# Mutating a minibinder against a cyanobacterial GAF domain protein

A phenylalanine on one of the target's strands offers a broad, oily surface to the binder's opening loop and first helix. The target is a GAF domain-containing protein from Cyanophyceae, and the binder is a 64-residue miniprotein with three helices.

Target sequence: MNNIHNSVNFDTPFIKSYLAILKNKKVVNHRDRTRKIIQEATEELASSFNGIPSNIDDVFIGLKNHLRKNPKILGSAFAFSPEIMCSCPFVLRDVNKFVSKDIADTLMYSNTVWYEVPVKQRKPIWSVPYFDIGKSGEDILLTTYSVPLFSRDSHIFGVVISDLLLARLEDIQKIE

Starting binder: MSRIPLKTKEEYVEFLELLVEFGPDDPEEDPPELIEQVKRALEALYDKFGGEAVEEVLEILRRR

Computed backbone of the complex, before any changes:
């Protein structure tokens, strides 16, 4: 019987077996310390919200202070549950300044991996690395730490997030 | 969320290496989202460069 590999099947058992091989090589995770710092800072920011914020300007101030204290964070947001308000205040680091905007104006944020997954799982989580478009239109690779916020009746009223830049693809293309 | 803008085999090597580094040390704890992202990357690599390129990229990662 011929075992022909012409039809590709990247099923879950194959991928898990392959990942197990790579992890047995003791691949060093150079980003563990940075992720722990961002995780702790984001949880501290999340704990500062004591219920649904009544003043959006205070949310933007809080996000800006969070970025100021944590230079490794590319951006941070407070995503409101759309059932309460369709709003996602966002602050982004742009060179030596911060840019504030509500990304709900241009993005269905409730469909993103950094909102949908933590809401469904009801716990803080790092997103799988994902691609996005940077400020200058360049392709960037991100991961996002998300902390869902619970009201006293266990209803999620928002998600606090922080972005970590993993790579800019133009830098990869300039290898060496 | 399904867009993979990678254009070269080297970019696929770097991306797959990041996915491995990002995941937990115990492969039994890999989240479904990570498995799916690896799958999408390998499918995109196959579609763009064919099966020999997939084998080459996987072997490069195994050797690192």
């Amino acid at each position: 019987m011929n075992n022909i590999h012409n039809s590709v099947n990247f099923d879950t058992p194959f991928i898990k077996s392959y990942l197990a091989i790579l992890k047995n090589k003791k691949v060093v995770n150079h980003r563990d310390r940075t992720r722990k710092i961002i995780q702790e800072a984001t949880e501290e920011l999340a704990s500062s919200f004591n219920g649904i914020p009544s003043n959006i300007d205070d949310v933007f101030i809080g996000l800006k202070n969070h970025l100021r204290k944590n230079p490794k964070i590319l951006g941070s947001a407070f995503a409101f549950s759309p059932e309460i308000m369709c709003s996602c205040p966002f602050v982004l680091r742009d060179v030596n300044k911060f840019v504030s905007k509500d990304i709900a104006d241009t993005l269905m944020y409730s469909n993103t991996v950094w909102y949908e997954v933590p809401v469904k799982q009801r716990k803080p989580i790092w997103s799988v690395p994902y691609f996005d478009i940077g400020k200058s239109g360049e392709d960037i690779l991100l991961t996002t730490y998300s902390v869902p916020l619970f009201s006293r009746d266990s209803h999620i009223f928002g998600v606090v997030i922080s972005d970590l830049l993993l790579a800019r693809l133009e830098d990869i293309q300039k290898i060496e | 969320m399904s867009r993979i803008p990678l254009k070269t085999k080297e970019e696929y090597v770097e991306f797959l290496e990041l996915l491995v580094e990002f995941g937990p040390d115990d492969p039994e704890e890999d989240p479904p989202e990570l498995i799916e992202q690896v799958k999408r990357a390998l499918e995109a690599l196959y579609d763009k460069f064919g099966g020999e390129a997939v084998e080459e990229v996987l072997e490069i990662l195994r050797r690192r």

Every structure and binding outcome here comes from calculation, with no experiment behind it. Each variant is made from, and compared with, the best design so far, called the reference. Target residues are marked as such, and all others are the binder's.

## What does K39R+L58M do?

The pair is predicted to improve binding and becomes the reference. In helix 2, R39 keeps lysine's contact with target I15 and adds hydrogen bonds to target T12 and the backbone of target F10. In helix 3, flexible M58 retains target Y18 while reaching target H5 and F14. Either longer side chain could explain the gain.

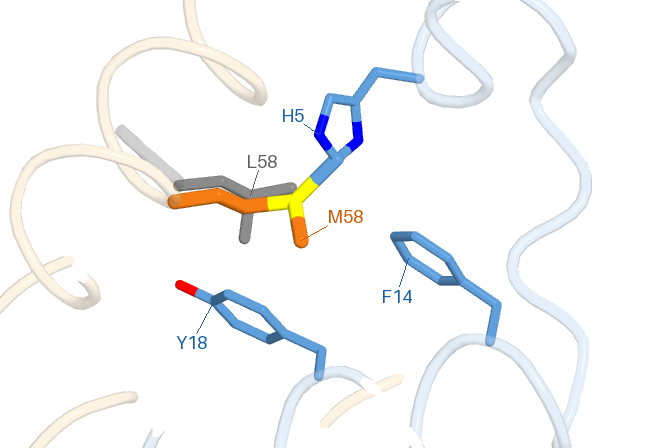
L58M beside target H5, F14 and Y18, with the old side chain gray, the new one orange and target residues blue. Throughout, dashed lines are the polar contacts of just the one model drawn; only those that persist from model to model count as bonds in the text.

## How does P5I+E21Q+R39Y fare?

The calculation strongly disfavors it and finds no reliable binding arrangement. Possible causes include removing the charge that pairs E21 with target R31, disturbing R39's hydrogen bonds, and replacing the loop proline against target F131.

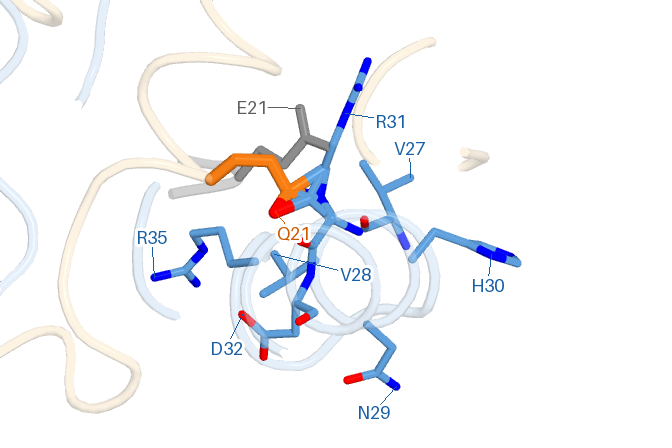
E21Q near target N29, R31 and R35.

## What follows from D26N+M58I?

The predicted effect is negative. Loop position 26 only grazes target K23 either way. I58 still meets target Y18 but loses the backbone hydrogen bond there, along with target H5 and F14, suggesting that branched isoleucine lacks the reach.

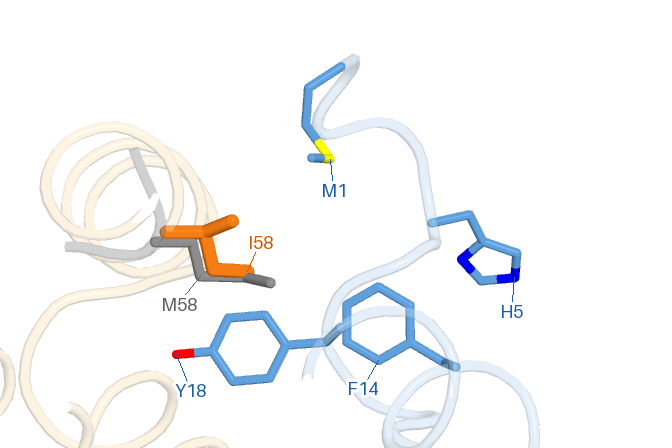
M58I with target H5, F14 and Y18.

## What about P5A+D26E?

This pair is predicted to impair binding severely, and the binder cannot be placed with confidence. P5 lay against target F131, D139 and L169. Alanine offers less surface and rigidity, though D26E may contribute too.

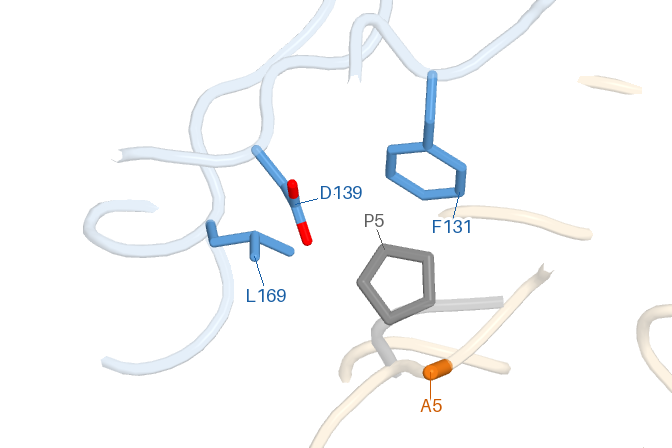
P5A beside target F131, D139 and L169.

## Where does L42I+V54H+R62W lead?

It is predicted to be highly deleterious, leaving no dependable model of the complex. L42 and V54 both met target F10, where polar histidine may fit poorly. Tryptophan also adds bulk near the end of helix 3.

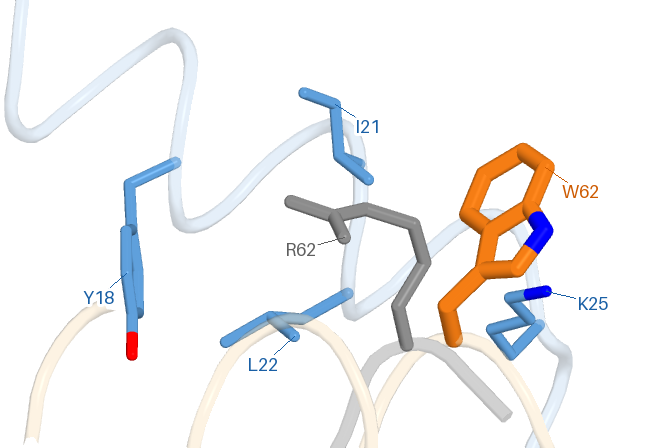
R62W near target Y18, I21, L22 and K25.

## How does F22W+D26S compare?

The calculation strongly favors it, making it the new reference. At the end of helix 1, W22 keeps target R31 and L166, trades target P129 and T143 for target T34 and L164, and forms a backbone hydrogen bond with target R35. Nearby, E17 gains a salt bridge to target K26. The larger ring may seat this region better, although S26, which has no lasting contact, could help through loop shape.

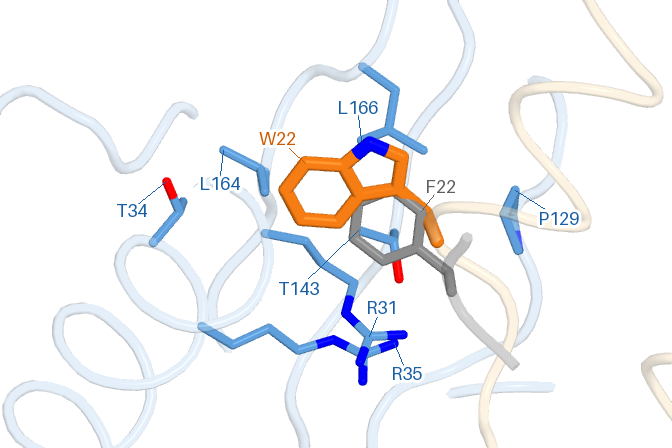
F22W among target R31, T34, R35, L164 and L166.

## What happens with L19V+V57E+R62V?

These mutations are predicted to diminish binding. V19 still touches target P129, and E57 gains a hydrogen bond to target Y18. However, helix 3 loses backbone hydrogen bonds to target K25 and Y18, and E17 loses its salt bridge, which may outweigh the gain.

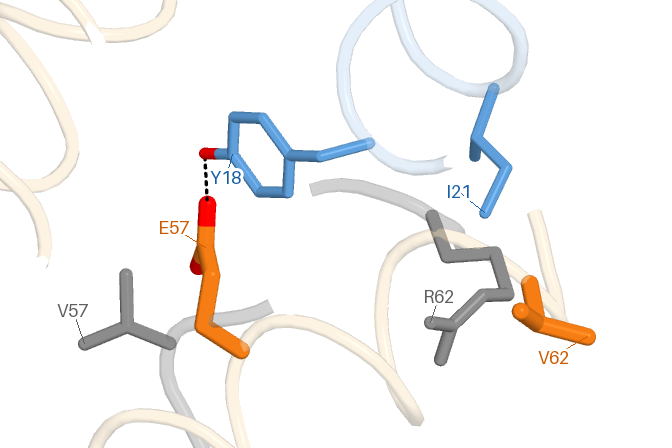
R62V and V57E by target Y18 and I21, with the old binder overlaid on the new pose.

## What does E10R+F15Y+L18F change?

This helix 1 trio is predicted to boost binding and is carried forward. Y15 keeps target F131 and L141 while hydrogen bonding to the backbone of target P129, presumably through its added hydroxyl. Where leucine met only target L141, F18 also spans target L166, A167 and I172, a hydrophobic patch suited to a broad ring. R10 merely brushes the target's tail. The individual contributions are unresolved.

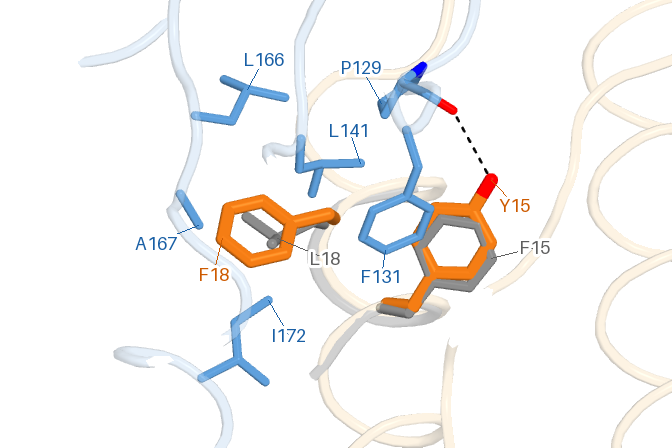
L18F and F15Y with target P129, F131, L141, L166, A167 and I172.

## How does D25K+L34F turn out?

It is disfavored by the calculation. Reversing the loop's charge at position 25 exchanges salt bridges with target R31 and R35 for pairing with target D32. In helix 2, F34 keeps target V128 but loses target L19. The neighboring arginines probably suit an acidic partner better.

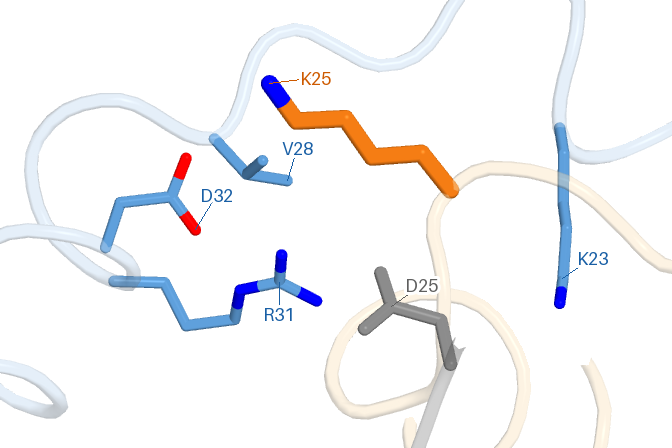
D25K near target R31 and D32, with the old binder overlaid on the new pose.

## What comes of R10E+F18L+D30I?

The predicted effect is strongly negative. E10 has no stable contact, L18 retreats to target L141, and I30 gives up the loop's salt bridge to target K23 while touching target K16 and L19. Y15 also loses target P129, so several losses may add up.

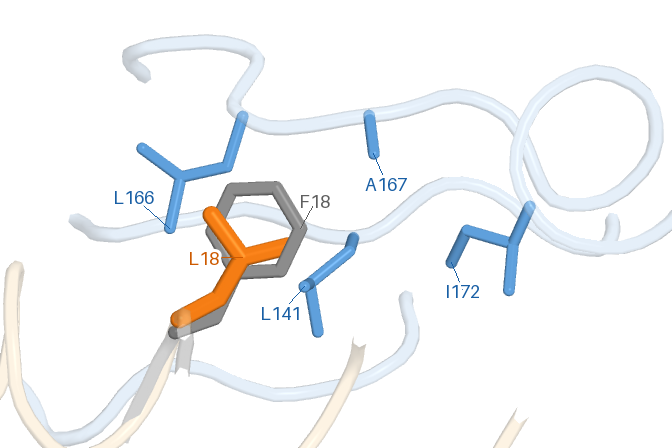
F18L beside target L141, L166, A167 and I172.

## What is the effect of P24M+I35D?

Predicted binding falls sharply. M24 leaves proline's partners, target S127 and V128, for target K23, K26 and V28. D35 gains a salt bridge to target K16 but loses target T12. W22's contacts also change, suggesting that the loop mutation disturbs its neighbors.

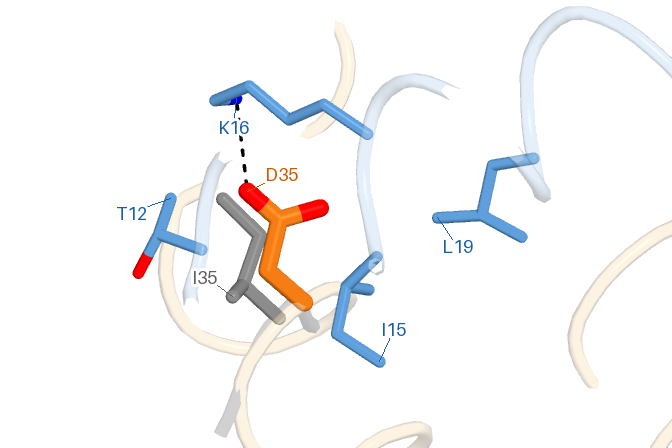
I35D with target T12, I15, K16 and L19.

## And P24V+D30V?

This variant is predicted to impair binding. V24 makes the same switch of partners as methionine did, while uncharged V30 cannot form the salt bridge to target K23. D25 loses its bridge to target R31 too, consistent with a rearranged loop.

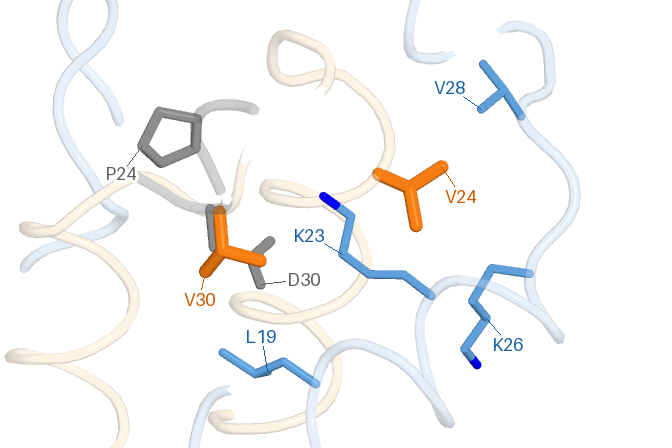
P24V and D30V near target L19, K23, K26 and V28, with the old binder overlaid on the new pose.

## How does R10E+E11D+Y15F perform?

The calculation disfavors it heavily. Shorter D11 loses target I172 and the hydrogen bond to target Q173. Without the hydroxyl, F15 no longer bonds to target P129, although Q37 picks up that backbone. Position 10 stays peripheral, so the lost polar contacts are a plausible explanation.

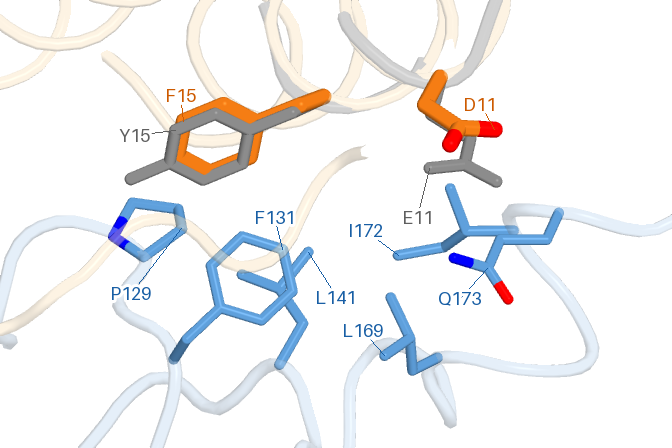
Y15F and E11D with target P129, F131, I172 and Q173.

## What does R10L+F18M+E21W do?

It is predicted to be deleterious. L10 remains at the margin, and W21 adds target V28 while keeping its backbone hydrogen bond to target R31. M18 reaches only target L141, suggesting that a flexible chain cannot stand in for the ring.

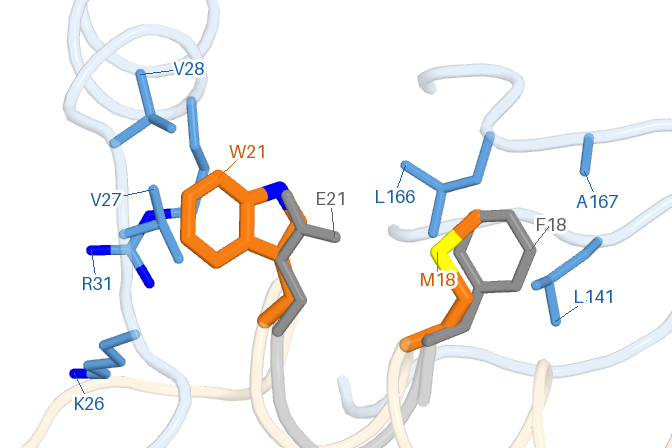
F18M and E21W with target V28, R31, L141 and L166.

## Where does L42E+E43D lead?

The pair is predicted to diminish binding greatly. Both helix 2 positions let go of target F10, and the binder shifts, bringing E42 to target T12 and F14. A carboxylate is probably a poor replacement for leucine against an aromatic ring.

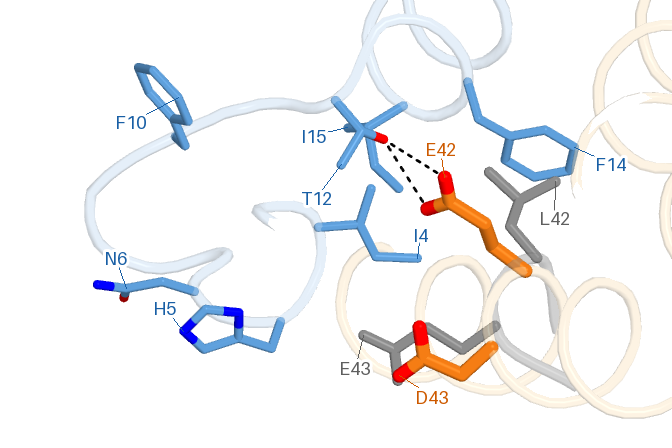
L42E and E43D near target F10, T12 and F14.

## How does F18L+I35V fare?

The predicted effect is negative. V35 preserves isoleucine's contacts with target T12, I15 and K16, whereas L18 loses target L166, A167 and I172. That makes the missing ring the likelier cause.

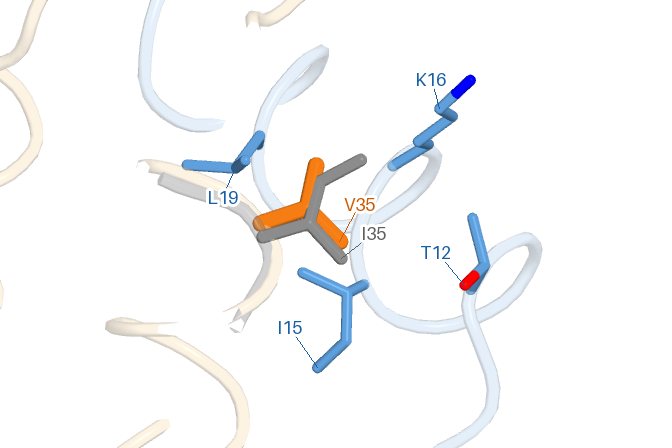
I35V beside target T12, I15, K16 and L19.

## What happens with R10Q+L19R+D30W?

It is strongly disfavored by the calculation, with no trustworthy structure to explain why. R10 had little contact to lose, but L19R puts charge where leucine met target P129, and D30W removes the acid that paired with target K23.

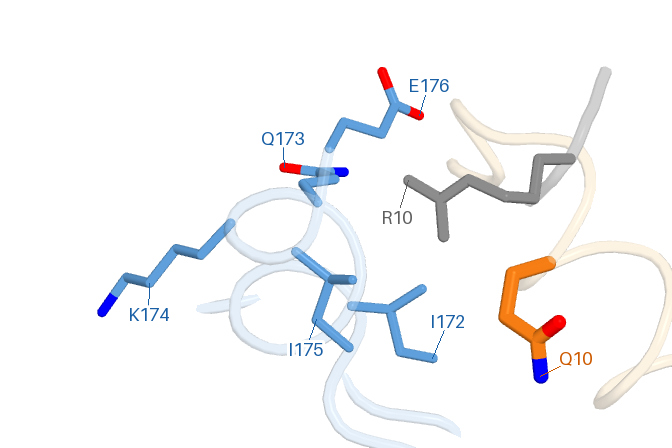
R10Q near target I175 and E176.

## What about R10M+E17L+F18V?

This combination is predicted to impair binding substantially. M10 stays peripheral, L17 loses the salt bridge to target K26, and small V18 touches only target P129 and L141. Losing both charge pairing and hydrophobic coverage may explain the drop.

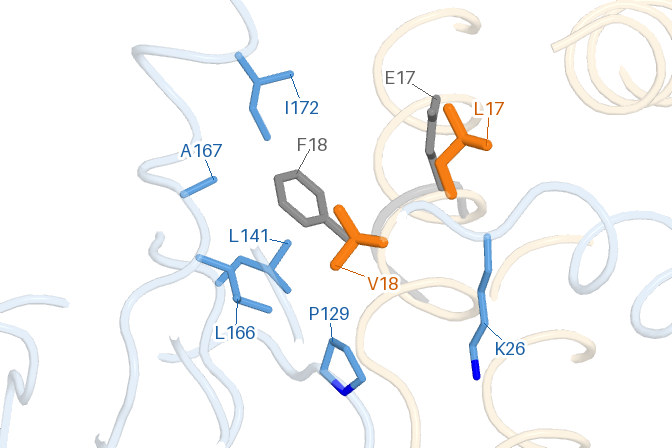
F18V and E17L with target K26, P129, L141 and L166.

## What this target wants from a binder

The best design carries E10R+F15Y+L18F+F22W+D26S+K39R+L58M and is predicted to bind far better than the start, with a confidently modelled interface.

Final binder: MSRIPLKTKREYVEYLEFLVEWGPDSPEEDPPELIEQVRRALEALYDKFGGEAVEEVMEILRRR

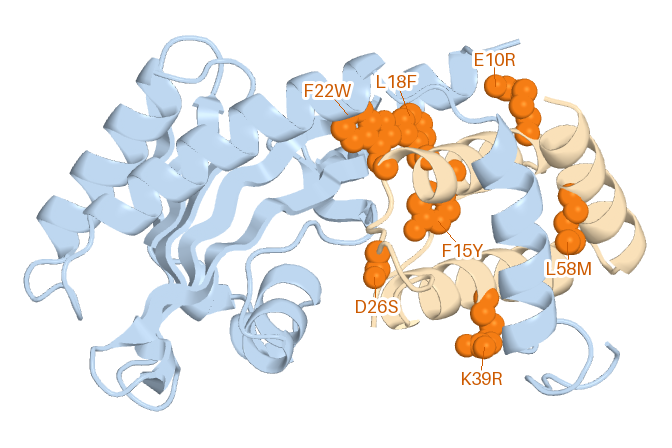
The final complex, with the target pale blue, the binder pale orange and side chains that differ from the start as orange spheres.

Because mutations always came in groups, preferences at single positions are inferences. The predictions favor an aromatic face on helix 1: Y15 bonding to the backbone of target P129, F18 covering the patch around target L141, and W22 reaching target L164 and L166. On the other helices, they favor hydrophobic L42 against target F10, hydrogen-bonding R39 by target T12, and long, flexible M58 by target F14 and Y18.

Around these contacts, they favor acids at positions 17, 25 and 30, facing target K26, R31/R35 and K23 respectively, plus E11 reaching target Q173. The calculations argue against removing those charges, replacing loop prolines P5 and P24, swapping F18 for an aliphatic residue, or putting a charge at position 42.